# Changing a minibinder against YhbY

The target is the RNA-binding protein YhbY from Bacillota.

Target sequence: MKIKKENKMLTGKQKQYLKGIASKFPAVVQIGKNGIEESVIESIFNALKARELIKVKINQNSVEDINNTAKFLSEKLSCELVQVIGRNCILFNQKKEKSHYELP

Starting binder: DEERRRLRRARRQARRLRRRLLRELQRDGMSPADRRRANALIRRLQQLEQEDGDDATRLRRYRRVINAIIGFLFDLRQRRAAEAQQ

A model of the two together, with the target as the first chain:
Amino acid sequence: MKIKKENKMLTGKQKQYLKGIASKFPAVVQIGKNGIEESVIESIFNALKARELIKVKINQNSVEDINNTAKFLSEKLSCELVQVIGRNCILFNQKKEKSHYELP
Amino acid sequence: DEERRRLRRARRQARRLRRRLLRELQRDGMSPADRRRANALIRRLQQLEQEDGDDATRLRRYRRVINAIIGFLFDLRQRRAAEAQQ
Repeated sequence: MKIKKENKMLTGKQKQYLKGIASKFPAVVQIGKNGIEESVIESIFNALKARELIKVKINQNSVEDINNTAKFLSEKLSCELVQVIGRNCILFNQKKEKSHYELP
Repeated sequence: DEERRRLRRARRQARRLRRRLLRELQRDGMSPADRRRANALIRRLQQLEQEDGDDATRLRRYRRVINAIIGFLFDLRQRRAAEAQQ
């Protein structure tokens, strides 16, 4: 599938809305001390497809910097980076049909 | 000292990814462009092992290449999954 970035930019209001929802989420994927591997990205990709809004944690002992990693994931997976909080990043990619979310 | 530990971890990750790239190169079905990219990434990893610099600088260089390799491997897996569905 060709990746197209149209209509993927969230407004500030939309990010604040999603941030409020995701604040209560546990991290569905954790990146450990060995860092990112393609299987970890695939897990994030699949979780994002299934859940649309997810939290990813980078453990404190990881080689990965949270800001660089969050940017890398959003670019590679063509998803929105909603927020970085501590060592967590919140990612969003809305389904085209039957989305769990109605953005304000 | 923390940066040195992070650099050691990055070097271990890079070695694992190099082995992964080599395994992918042994498989049939890679396009010539993908083969060139995989070999370029392997060469860059080899260069990183020989480069001098402080730990922070070396760590940044490793992270950049590691991300490029991981992105490449993910793309390759996605293309193979799409072909298998056809």

All structures here are computed, so every effect on binding is a prediction rather than a measurement.

## R20V/I70L

How does the starting binder, the first incumbent, respond to valine at 20 in helix 1 and leucine at 70 in helix 3?

Prediction: Computed binding is about the same, so the incumbent stays. V20 gives up the salt bridge to target E38. L70 keeps isoleucine's contacts with target I36, E37 and I41 and adds E38 and F72. This packing may offset the lost bridge and lost hydrogen bonds to the target backbone.

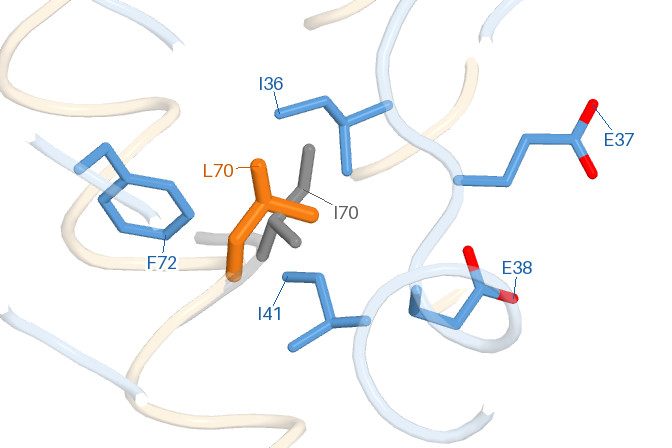
I70L beside target I36, I41 and F72, with the old side chain gray, the new one orange and target residues blue. Dashes in these pictures mark polar contacts in a single prediction; the text follows the consensus of the predictions, so the two can differ.

## R9H/F74Y

What follows from histidine at 9 in helix 1 and tyrosine at 74 in helix 3?

Prediction: Predicted binding is essentially unchanged, and neither change is kept. H9 rests against target V63, which arginine only grazed. Y74 still meets target I41 but leaves F45 and L77, while binder Q13 loses its backbone hydrogen bonds. Another aromatic ring seems tolerable at 74.

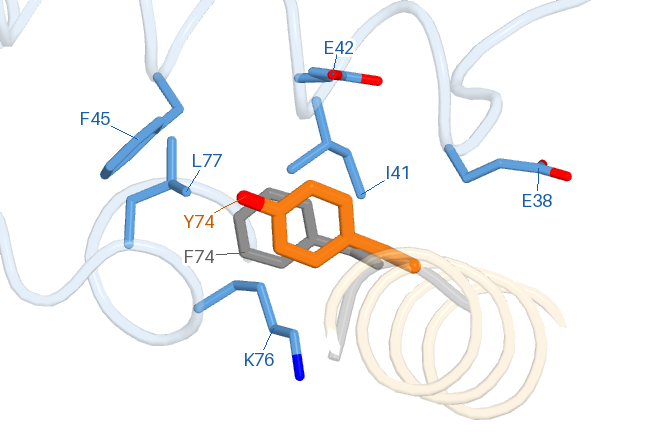
F74Y among target I41, E42, F45, K76 and L77.

## R16T/F74T

What if threonine replaces both R16 in helix 1 and F74?

Prediction: The modelled interface deteriorates sharply. Arginine had hydrogen-bonded to the backbone of target N34, and phenylalanine had covered target I41, F45 and L77. The new design cannot be placed reliably. Threonine is plausibly too small and polar for that hydrophobic patch, though either change could be responsible.

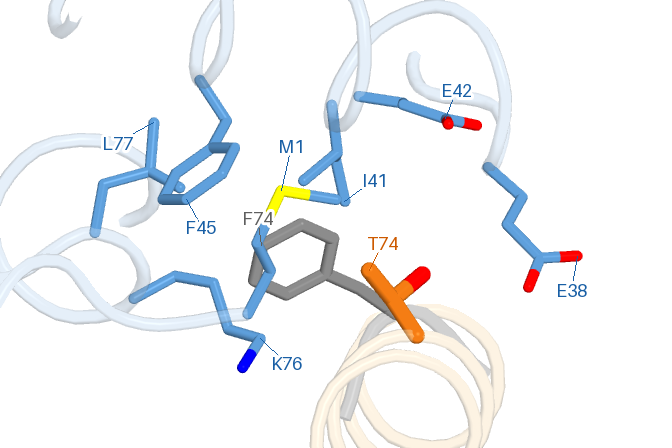
F74T with target I41, F45 and L77.

## R16Y/Q78M

How do tyrosine at 16 and methionine at 78 in helix 3 fare?

Prediction: Predicted affinity hardly moves, and the incumbent remains. Y16 trades arginine's backbone bond for packing against target N34 and E37 and a hydrogen bond to E37. M78 touches target F45, as glutamine did, plus E42. Lost bonds to the backbone of target I36 and V63 may cancel these gains.

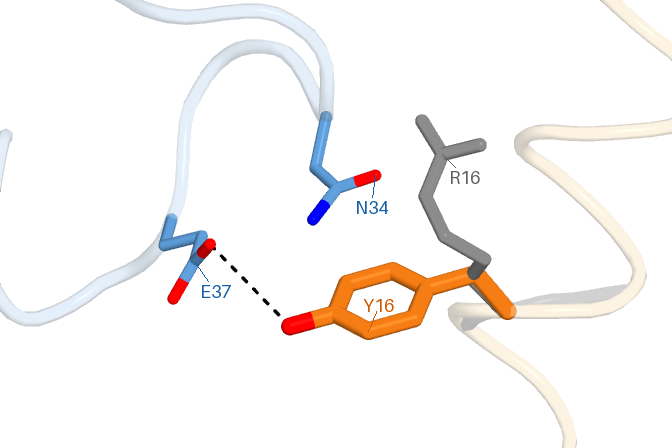
R16Y near target N34 and E37, with the old binder laid onto the new pose.

## A10G/L17H/I70Q

What happens with glycine at 10 and histidine at 17 in helix 1, plus glutamine at 70?

Prediction: Computed binding goes down, with no dependable model of the complex. A10 and L17 had little or no target contact, whereas I70 lay against target I36, E37 and I41. A polar amide may suit that surface poorly, and the other changes could destabilize helix 1.

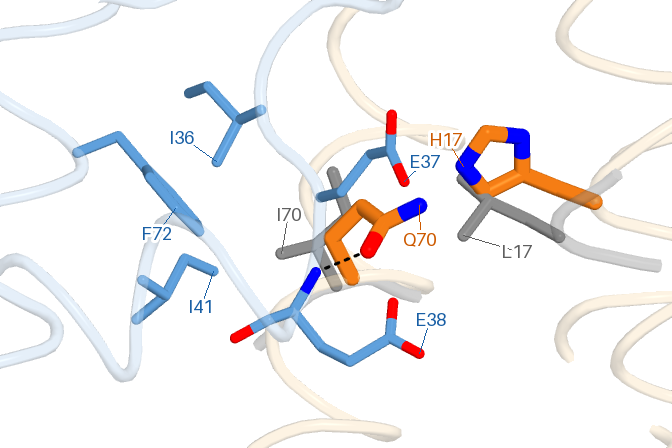
I70Q and L17H with target I36, E37, E38 and I41.

## R20Y/N67F/Q78K

What comes of aromatic rings at 20 and at 67 in helix 3, together with lysine at 78?

Prediction: The modelled interaction gets weaker, and the binder's placement is uncertain. Tyrosine cannot reproduce the R20 salt bridge to target E38, and the side chains that met target F72 and F45 are replaced too. No single change can be blamed.

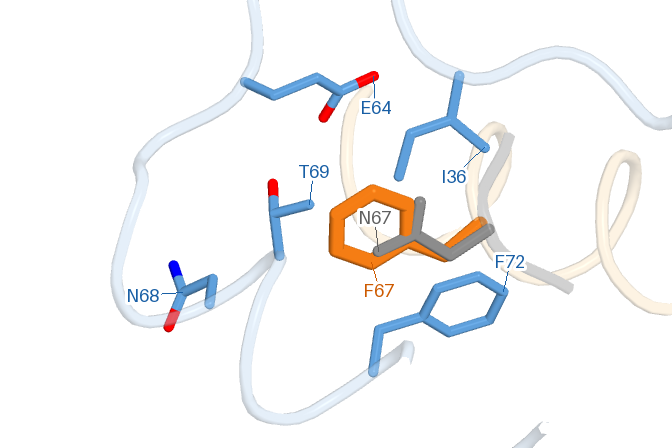
N67F amid target I36, E64 and F72.

## A10V/A81K

What is the effect of replacing alanines with valine in helix 1 and lysine late in helix 3?

Prediction: The modelled interface improves, making this design the incumbent. V10 packs against target V63, which alanine only brushed. K81 forms a salt bridge with target E42 from a position that had no stable contact. Both hydrophobic bulk and charge pairing may contribute.

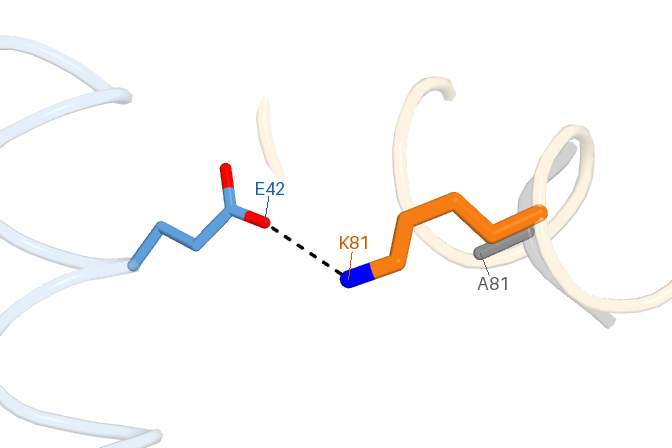
A81K and target E42.

## N67F/I70E

How does the new incumbent take phenylalanine at 67 and glutamate at 70?

Prediction: Predicted affinity is much lower, and no trustworthy arrangement emerges. In isoleucine's place, glutamate would face the target's hydrophobic I36 and I41 and acidic E37 and E38, a likely mismatch. Phenylalanine might also crowd the spot where N67 met target F72.

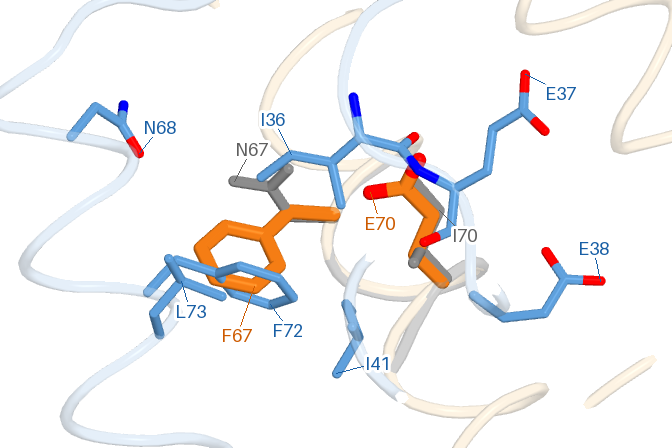
N67F/I70E laid onto the earlier design's pose, with target I36, E37, E38, I41 and F72.

## R63K/G71Y

What do lysine at 63 and tyrosine at 71, both in helix 3, bring?

Prediction: Predicted binding is reduced. K63 retains the incumbent's salt bridge to target E64 but loses arginine's bond to the backbone of target V63. Y71 leans on target F72 and K76, replacing glycine's backbone hydrogen bond to K76. Binder D75 loses its bridge to that lysine, suggesting the ring disturbs its neighbors.

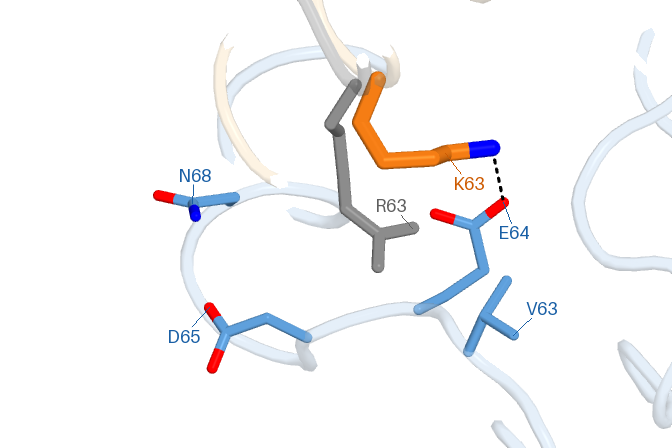
R63K beside target V63, E64 and D65.

## Q13W/R16H/D75Y

Where do rings at 13 and 16 in helix 1 and 75 in helix 3 lead?

Prediction: Computed binding goes down steeply, leaving the new contacts unresolved. The changes remove the glutamine that bonded to the backbone of target N34 and I36 and the aspartate paired with target K76; R16 was only marginally engaged. Lost polar contacts and added bulk are both possible causes.

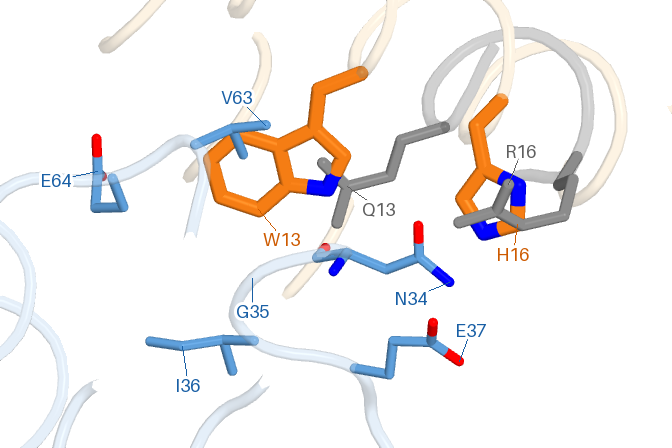
Q13W and R16H near target N34, I36 and E37.

## R6K/N67H

What results from lysine at 6, early in helix 1, and histidine at 67?

Prediction: The modelled interaction gets much stronger, and both changes are carried forward. Where arginine skimmed target V63, K6 packs against S62 and V63 and bonds to the S62 backbone. H67 preserves asparagine's contact with target F72 and adds a hydrogen bond to E64, which loses its bridge to binder R63. Histidine may fit because its compact ring can both pack and hydrogen-bond.

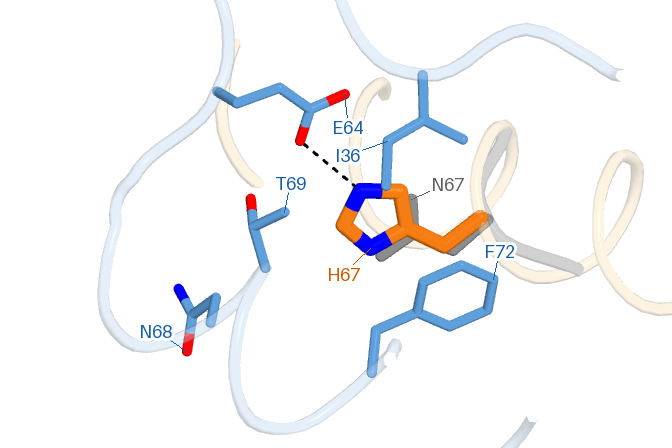
N67H among target I36, E64 and F72.

## H67N/K81L

What if 67 returns to asparagine while 81 becomes leucine?

Prediction: The modelled interface deteriorates. N67 still touches target F72 but lacks histidine's bond to E64, and L81 cannot form the salt bridge to target E42. This supports a role for those polar contacts without separating their contributions.

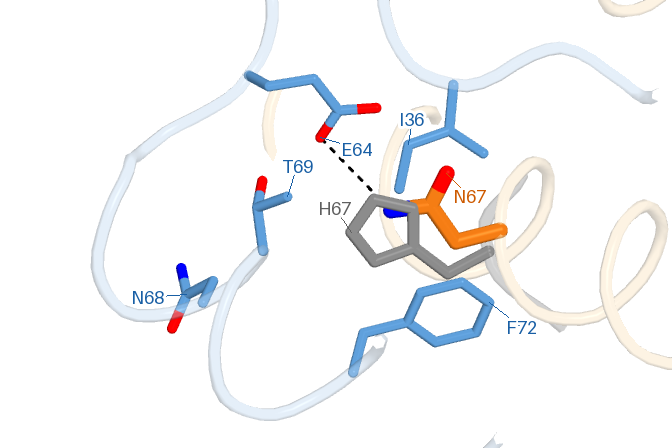
H67N with target E64 and F72.

## R9T/Q13S/R77K

How do shorter side chains at 9 and 13 combine with lysine at 77 in helix 3?

Prediction: Predicted affinity is higher, and this design becomes the incumbent. T9 exchanges arginine's bonds to the backbone of target K33 and N61 for packing against N34 and V63. S13 loses the bond to target I36, and K77 touches target E42 without arginine's salt bridge. Meanwhile, binder R5 bonds to the backbone of target N61, and H67 reaches target I36. The binder may sit more snugly, but the contacts do not fully explain the gain.

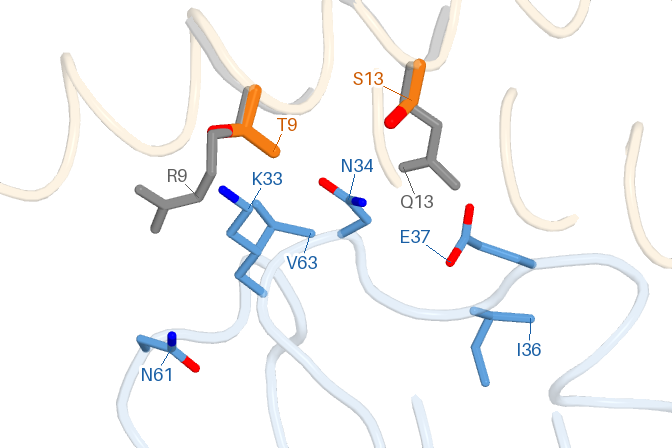
R9T and Q13S near target K33, N34, I36 and V63.

## R63L/I70H

What is the outcome with leucine at 63 and histidine at 70?

Prediction: Computed binding stays roughly level, so neither change is adopted. L63 packs against target V63 instead of bonding to its backbone. H70 loses target I41 but keeps I36, E37 and E38, adding a bond to the E38 backbone that may compensate. Position 70 apparently need not be strictly aliphatic.

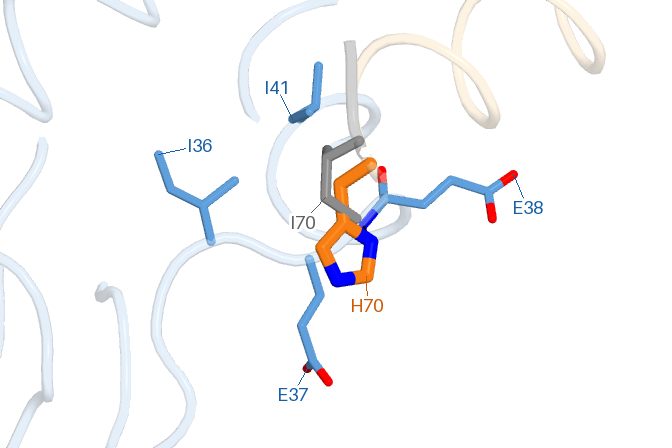
I70H beside target I36, E37, E38 and I41.

## E2R/R20K/F74A

How does a design fare with arginine at 2 in helix 1, lysine at 20 and alanine at 74?

Prediction: The modelled interaction gets weaker. R2, like the glutamate before it, scarcely engages the target, and K20 preserves the bridge to target E38. A74 abandons the ring's packing against target I41, F45, K76 and L77, the likeliest cause, although it is not tested alone.

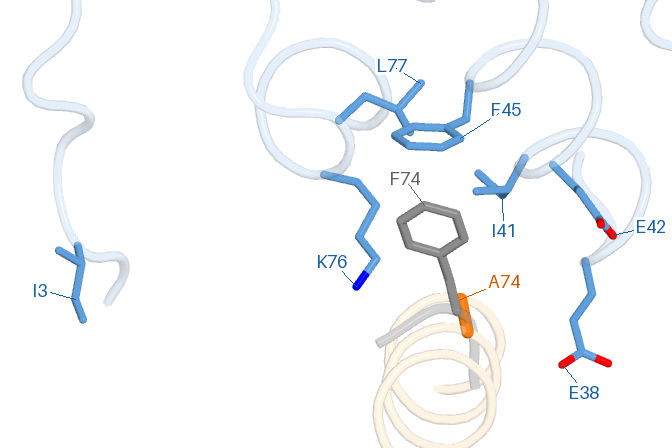
F74A with target I41, F45, K76 and L77.

## G71V/Q78F

What happens when helix 3 takes valine at 71 and phenylalanine at 78?

Prediction: Predicted binding is reduced. V71 presses on target F72 and K76, which glycine hardly reached, and F78 meets target F45 as glutamine did. Elsewhere, binder H67 and F74 lose packing against target E64 and L77, respectively, and binder K81 loses its salt bridge. The added bulk may shift the helix.

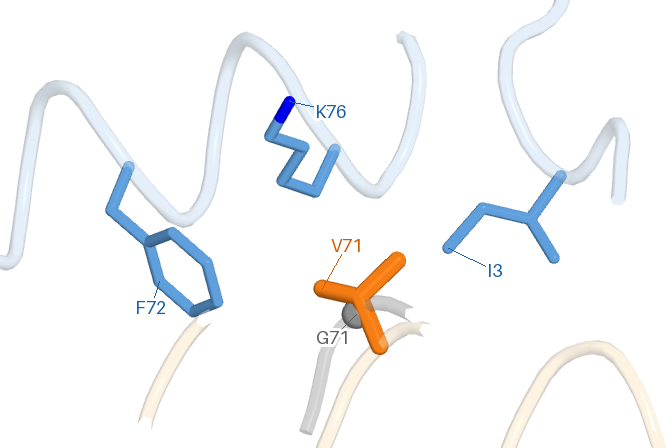
G71V beside target F72 and K76.

## What YhbY wants from a binder

The best design overall carries R6K/R9T/A10V/Q13S/N67H/R77K/A81K. Its predicted binding is greatly improved over the start, and its interface is modelled with confidence.

Final binder: DEERRKLRTVRRSARRLRRRLLRELQRDGMSPADRRRANALIRRLQQLEQEDGDDATRLRRYRRVIHAIIGFLFDLKQRRKAEAQQ

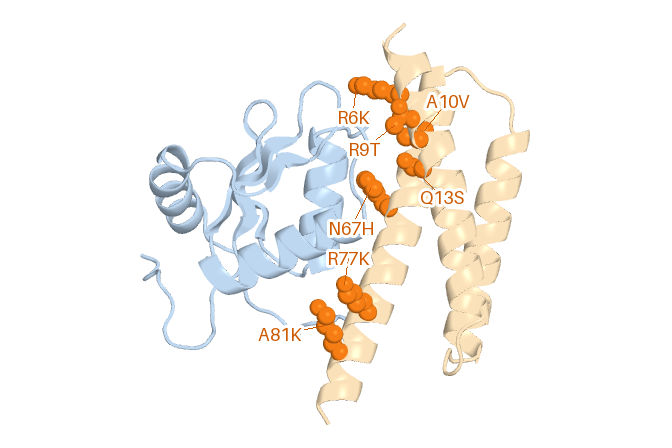
The final complex, with the target pale blue, the binder pale orange and side chains that differ from the start as orange spheres.

On binder helix 3, the predictions favor an aromatic ring at 74 for the patch around target I41, F45 and L77, and isoleucine at 70 against target I36 and I41, with leucine or histidine apparently tolerated. At 67 they favor histidine, which packs against target F72 while hydrogen-bonding to E64.

Around this core, the favored design pairs charges: binder R20 with target E38, binder K81 with target E42, and binder D75 with target K76. On helix 1, long basic side chains at 5 and 6 bond to the backbone of target N61 and S62, while compact T9 and V10 cover target V63.

The predictions argue against small residues at 74, glutamate or glutamine at 70, phenylalanine at 67 and added bulk at 71. Each caution is an inference, since these changes always come with others.